Side-chain swaps in a nanobody against RhaR

Target, the L-rhamnose operon transcriptional activator RhaR: MLLVKEFLDDFPQADVSLEELAQLAGLSPFHLVRTFQKQFGLPPHAYQIQARLRLAKTLLKQGVSISETAQECGFHDQSHLHRHFKKALGITPKQYARP

Starting nanobody, numbered sequentially along the chain: QVQLVESGGGLVQAGGSLRLSCAASGFTDNNYSMWWYRQAPGKEREWVAAISSSGILIWYADSVKGRFTISRDNAKNTVYLQMNSLKPEDTAVYYCNVRKRISSDDYELYWGQGTQVTVSA

All structures and binding effects here were computed, and none was measured.

1. Logged L109M. Predicted affinity for the target: maintained. In the binder's CDR3 loop, Leu109 had rested against target helix residues Leu55, Thr58 and Leu59. Methionine kept only the Leu59 packing but added a backbone hydrogen bond to target Gln62, apparently an even trade. The starting design remained the template.

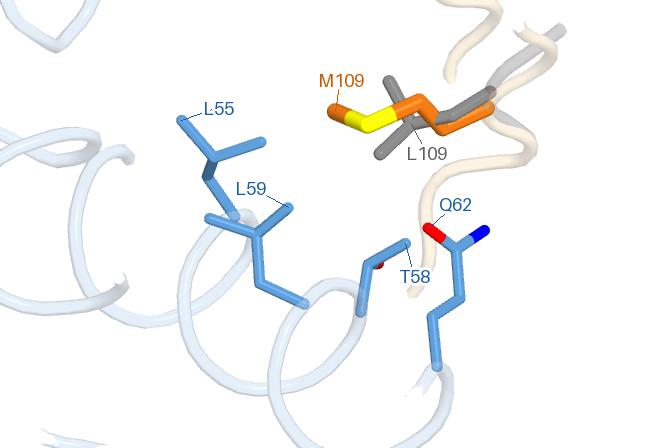
L109M beside target Leu55, Thr58, Leu59 and Gln62, with the old side chain gray, the new one orange and target residues blue. Each close-up shows one of several predicted models, with close polar atoms joined by dashes; only those that persist from model to model count as bonds in the text.

2. When W35F, A50L and Y107W were made together, predicted binding went down. Binder Trp35 (CDR1) and Ala50 (CDR2) had both touched target Phe11, while Tyr107 (CDR3) lay against target Arg54 and Leu55 and hydrogen-bonded to the Asp9 backbone. The variant could not be placed reliably, so crowding at Phe11 and loss of the tyrosine hydroxyl were only possible causes. The swaps were dropped.

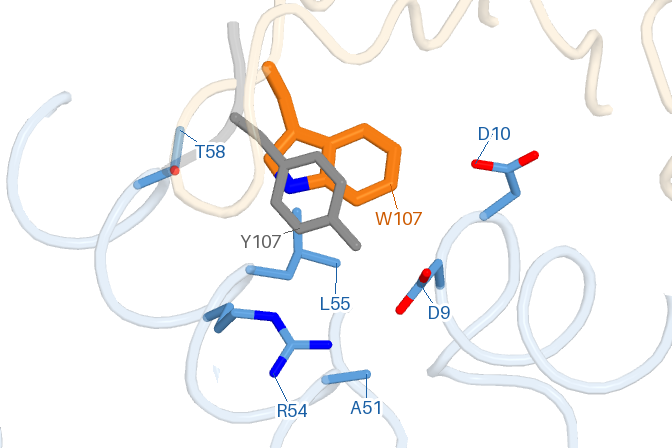
Y107W with target Asp9, Arg54, Leu55 and Thr58.

3. Entry S33K, computed effect: unfavorable for binding. Ser33 in CDR1 had sat against target Asp10. Lysine offered a complementary charge, but the model settled on no dependable arrangement, perhaps because the long side chain lacked room. Serine stayed.

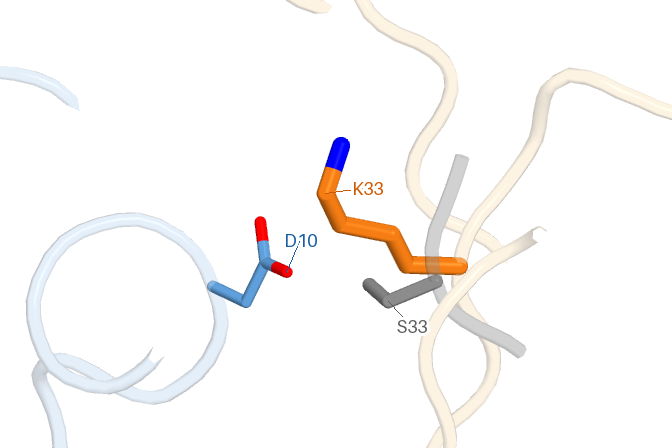
S33K with target Asp10.

4. Basically, R99Q with L109I pushed predicted binding upward. In CDR3, Gln99 kept arginine's hydrogen bond to target Gln13, gave up its salt bridge to Glu72 and gained packing on Leu55. Ile109 met the same target residues as leucine. Elsewhere, binder Tyr37 also left Glu72, Ser33 gained a hydrogen bond to the target Asp10 backbone, and binder Trp59 reached target Val16. A closer fit may have outweighed the Glu72 losses, though neither swap could be credited alone. This became the template.

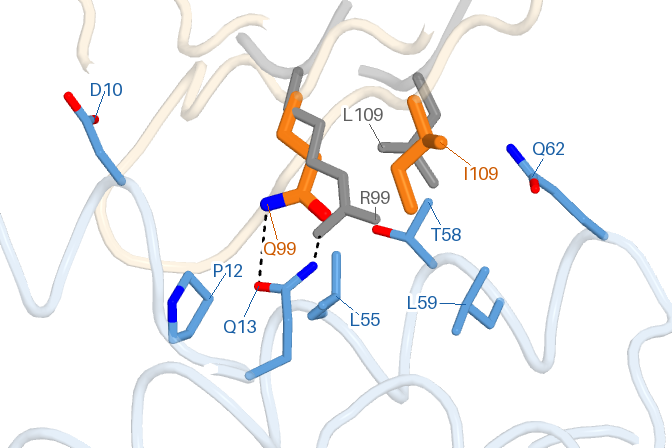
R99Q and L109I with target Gln13, Leu55, Thr58 and Leu59.

5. Logged S54P. Predicted affinity: sharply worsened. Ser54 in CDR2 had hydrogen-bonded to target Glu6 through both backbone and side chain. No trustworthy complex emerged, but proline lacks both an amide hydrogen and a hydroxyl, so it probably could not hold that carboxylate. The swap was discarded.

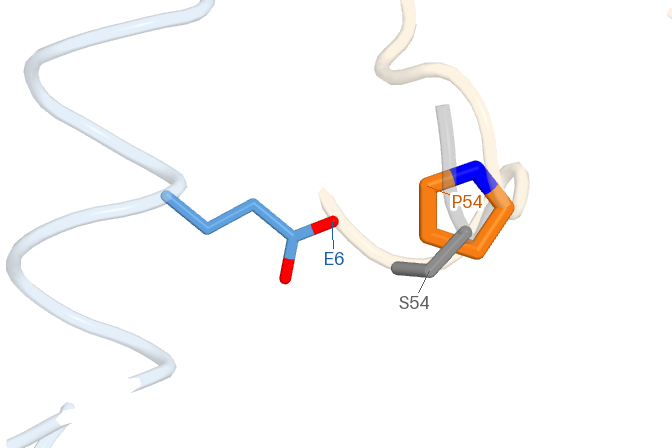
S54P with target Glu6.

6. When D105L was made, modelled binding stayed put. This CDR3 position formed a backbone hydrogen bond with target Lys57 before and after, which may explain why the side chain mattered little. Binder Trp59 slipped off target Val16 at no evident cost. The template kept aspartate.

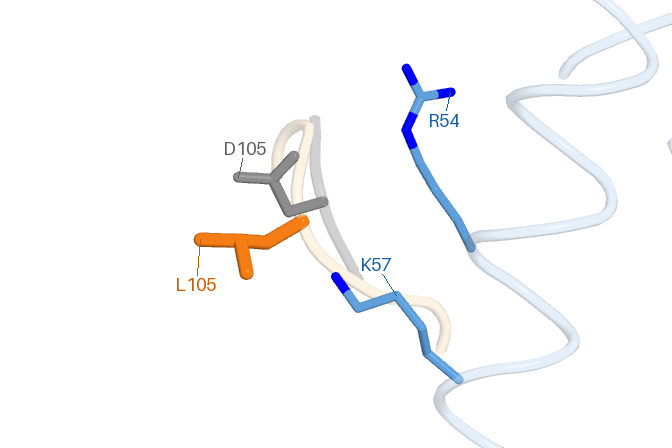
D105L with target Arg54 and Lys57.

7. Entry S52G, predicted effect: unfavorable for binding. Ser52 in CDR2 had hydrogen-bonded to target Glu6 and nestled against Glu6, Asp10 and Phe11. Glycine only grazed Asp10 and Phe11. Binder Trp59 also lost target Phe11 and Val16, and binder Glu44 lost its hydrogen bond to target Gln71, suggesting that the serine helped seat the wider interface. It was retained.

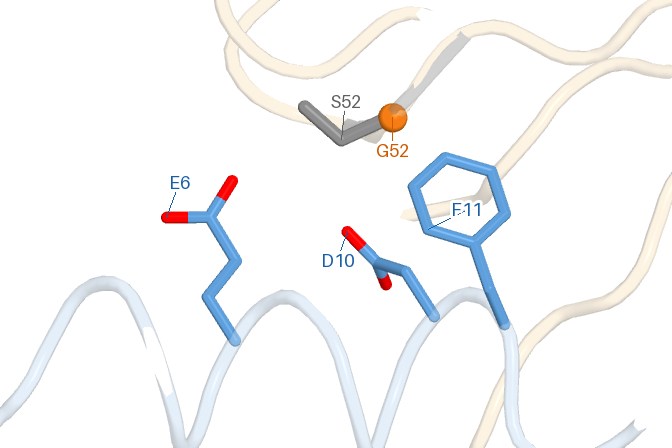
S52G with target Glu6, Asp10 and Phe11.

8. Together, S53V, I58L and R101T pushed predicted binding steeply downward. In CDR2, Ser53 had hydrogen-bonded to target Asp10, and Ile58 had just brushed target Phe11. Arg101 in CDR3 had formed a salt bridge with target Asp9 and a hydrogen bond with Tyr47. Removing partners of the target's acidic residues was a plausible cause, but the variant had no reliable structure to confirm it. None was kept.

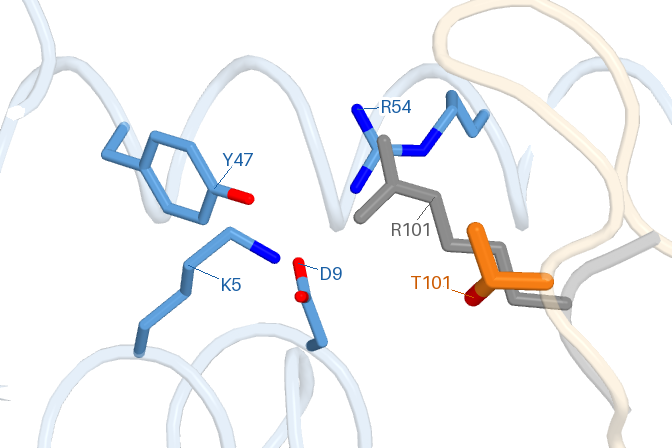
R101T with target Lys5, Asp9, Tyr47 and Arg54.

9. Logged I58T. Predicted affinity: improved. This CDR2 residue only skimmed target Phe11 in either form, so its own contacts did not explain the gain. Elsewhere, binder Arg45 formed a salt bridge with target Glu68, and binder Gln99 added a hydrogen bond to the target Asp10 backbone. The smaller, more polar threonine may have let the binder settle differently. This became the template.

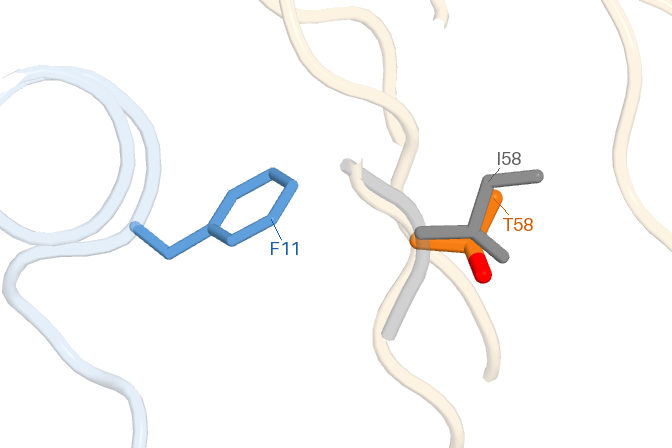
I58T with target Phe11.

10. When W35L, L57R and W59H were made, expected binding went far down. Trp35 in CDR1 and Leu57 and Trp59 in CDR2 had all packed around target Phe11. Leu57 also covered target Leu3, Phe7 and Leu24, and Trp59 reached target Phe7, Ala14 and Val16. The new binding mode was uncertain, but shrinking the aromatic rings and bringing a charge to this greasy patch probably spoiled the fit. The template stood.

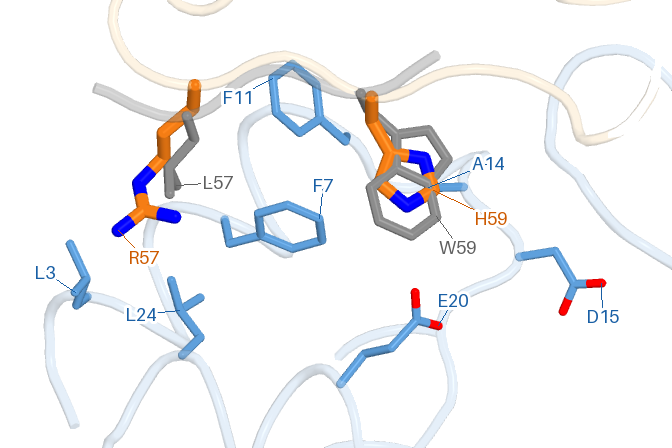
L57R and W59H with target Leu3, Phe7, Phe11, Ala14 and Leu24.

11. Entry I51L, S54I and S104N, computed effect: strongly unfavorable for binding. Ile51 in CDR2 had hardly touched target Phe11, and Ser104 in CDR3 had made a backbone hydrogen bond to target Arg54. The variant found no convincing placement. As with proline, losing the Ser54 hydroxyl beside target Glu6 was a suspect, though this trial did not isolate it. All were dropped.

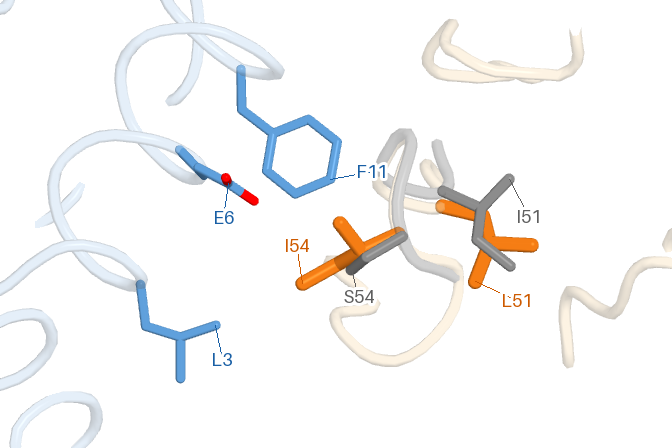
S54I and I51L with target Leu3, Glu6 and Phe11.

12. Basically, I51R with T58K pushed modelled binding downward. In CDR2, Arg51 still only grazed target Phe11, and Lys58 made no lasting contact. Binder Ile56 gained packing on target Leu3, but binder Ser33 and Gln99 lost their hydrogen bonds to the target Asp10 backbone, and Gln99 left target Leu55. The long, charged side chains may have shifted the loops indirectly. Neither was kept.

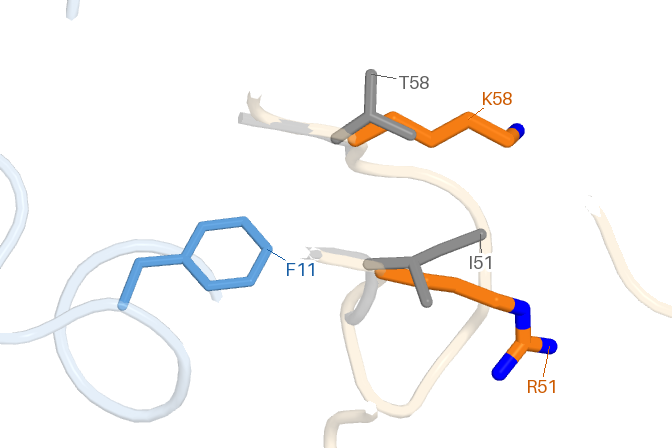
I51R and T58K with target Phe11.

13. Logged T58I, Q99G and K100R. Predicted affinity: greatly worsened. Gly99 lost glutamine's hold on target Asp10, Gln13 and Leu55, while neighboring CDR3 position 100 had no stable contact either way. Binder Arg101 gained packing on target Arg54, but binder Trp59 left target Phe11 and Ala14, and the salt bridge to target Glu68 broke. Removing the glutamine and undoing the favorable I58T probably both contributed. The template was unchanged.

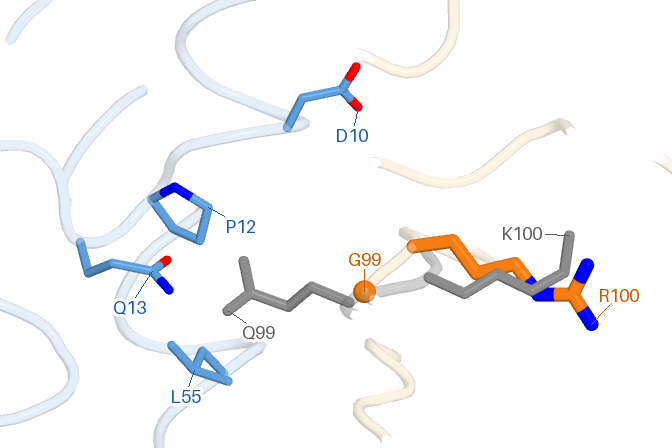
Q99G and K100R with target Asp10, Pro12, Gln13 and Leu55.

14. When M34V, I102V and D106Q were made, predicted binding went up. Positions 34 (CDR1) and 102 (CDR3) had no persistent target contact before or after. In CDR3, Asp106 had brushed target Arg54 and Lys57, and Gln106 brushed target Arg54 and Thr58. Binder Arg45 lost its salt bridges to target Glu68 and Glu72. The contacts did not explain the gain, which may have come from within the nanobody. This became the template.

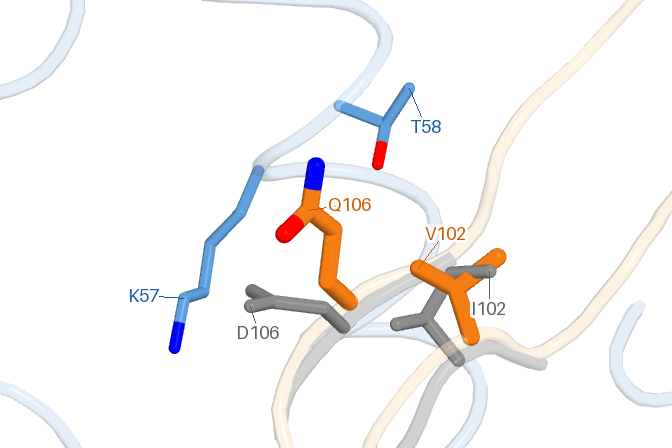
D106Q and I102V with target Lys57 and Thr58.

15. Entry I51W, L57Y and Y107F, predicted effect: strongly unfavorable for binding. Binder Leu57 had fitted among target Leu3, Phe7, Phe11 and Leu24, with binder Ile51 at the fringe. Larger rings may have crowded CDR2, and Phe107 lacked the hydroxyl for bonding to the target Asp9 backbone. No credible complex was obtained, and the causes could not be separated. The swaps were discarded.

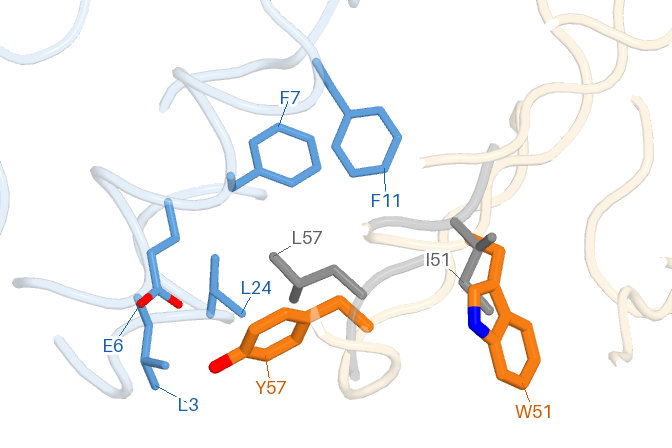
L57Y and I51W with target Leu3, Phe7, Phe11 and Leu24.

16. On its own, S52M pushed computed binding far downward. Methionine spread farther than serine, reaching target Leu3 and Phe7, but lost the hydrogen bond to target Glu6. Binder Ser54 also lost its bonds to Glu6, and binder Leu57 stopped packing against it. The added bulk apparently pried CDR2 off this glutamate, and extra hydrophobic contact did not compensate. Serine stayed.

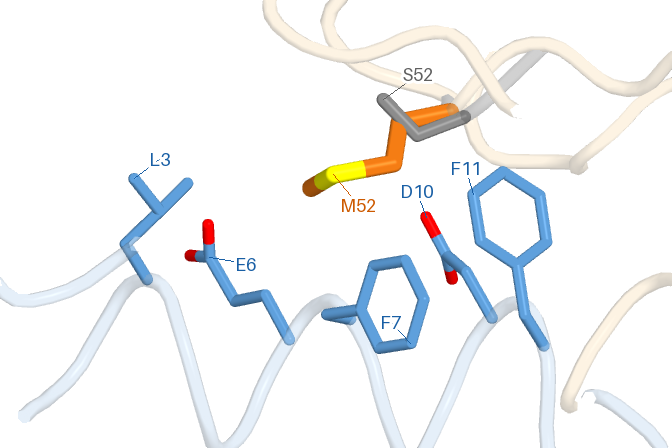
S52M with target Leu3, Glu6, Phe7, Asp10 and Phe11.

17. Logged L57G, Y107D and I109Y. Predicted affinity: much worsened. Binder Leu57 had covered the patch around target Phe7 and Phe11, while Tyr107 and Ile109 lined the target helix around Leu55. The variant's position was unresolved, but the swaps likely stripped packing from both surfaces, and Tyr109 may have been too large. None was carried forward.

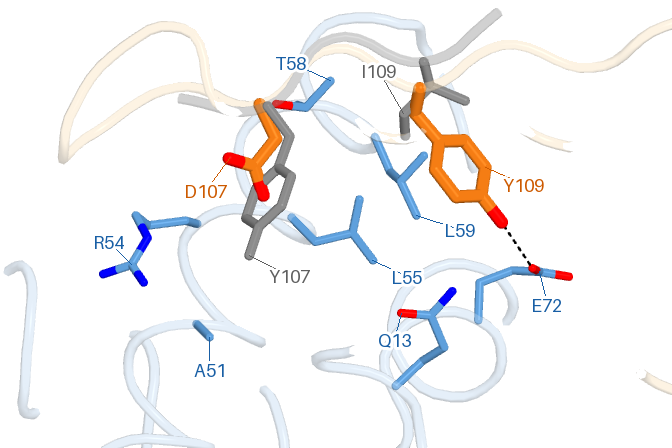
Y107D and I109Y with target Arg54, Leu55, Thr58 and Leu59.

The best design was the template from trial 14, carrying M34V, I58T, R99Q, I102V, D106Q and L109I. It was predicted to bind far better than the start, with moderate confidence in its modelled interface.

Final sequence: QVQLVESGGGLVQAGGSLRLSCAASGFTDNNYSVWWYRQAPGKEREWVAAISSSGILTWYADSVKGRFTISRDNAKNTVYLQMNSLKPEDTAVYYCNVQKRVSSDQYEIYWGQGTQVTVSA

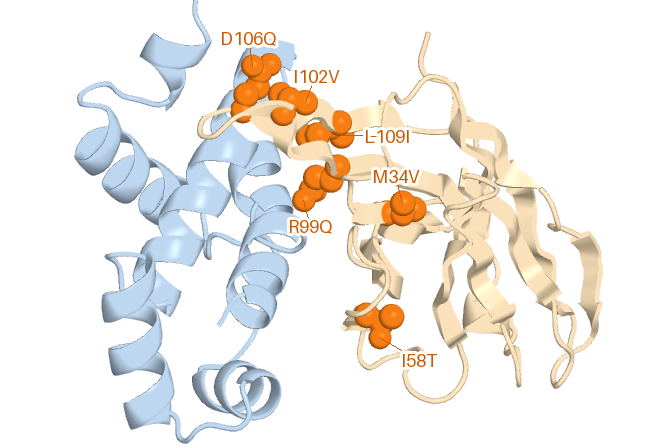
The final complex, with the target pale blue, the binder pale orange and side chains that differ from the start as orange spheres.

The predictions favored small hydrogen-bonding side chains facing the target's acidic helix: binder Ser52 and Ser54 at target Glu6, and binder Ser33 and Ser53 at target Asp10. Binder Arg101 supplied a positive charge for target Asp9. The evidence was clearest at position 52, where both removing and enlarging the side chain hurt.

They also favored hydrophobic cover, with binder Trp35, Ala50, Leu57 and Trp59 around target Phe11, and binder Tyr107 and Ile109 against target Leu55. Binder Gln99 linked the regions by reaching target Asp10, Gln13 and Leu55. These preferences rested mostly on combined swaps, and position 109 tolerated methionine. At the edge, threonine was favored over isoleucine at binder position 58, position 105 accepted leucine, and salt bridges to target Glu68 and Glu72 appeared dispensable.

The predictions argued against lysine at binder position 33, glycine or methionine at 52, proline at 54, and combinations that shrank, enlarged or charged the side chains around target Phe11.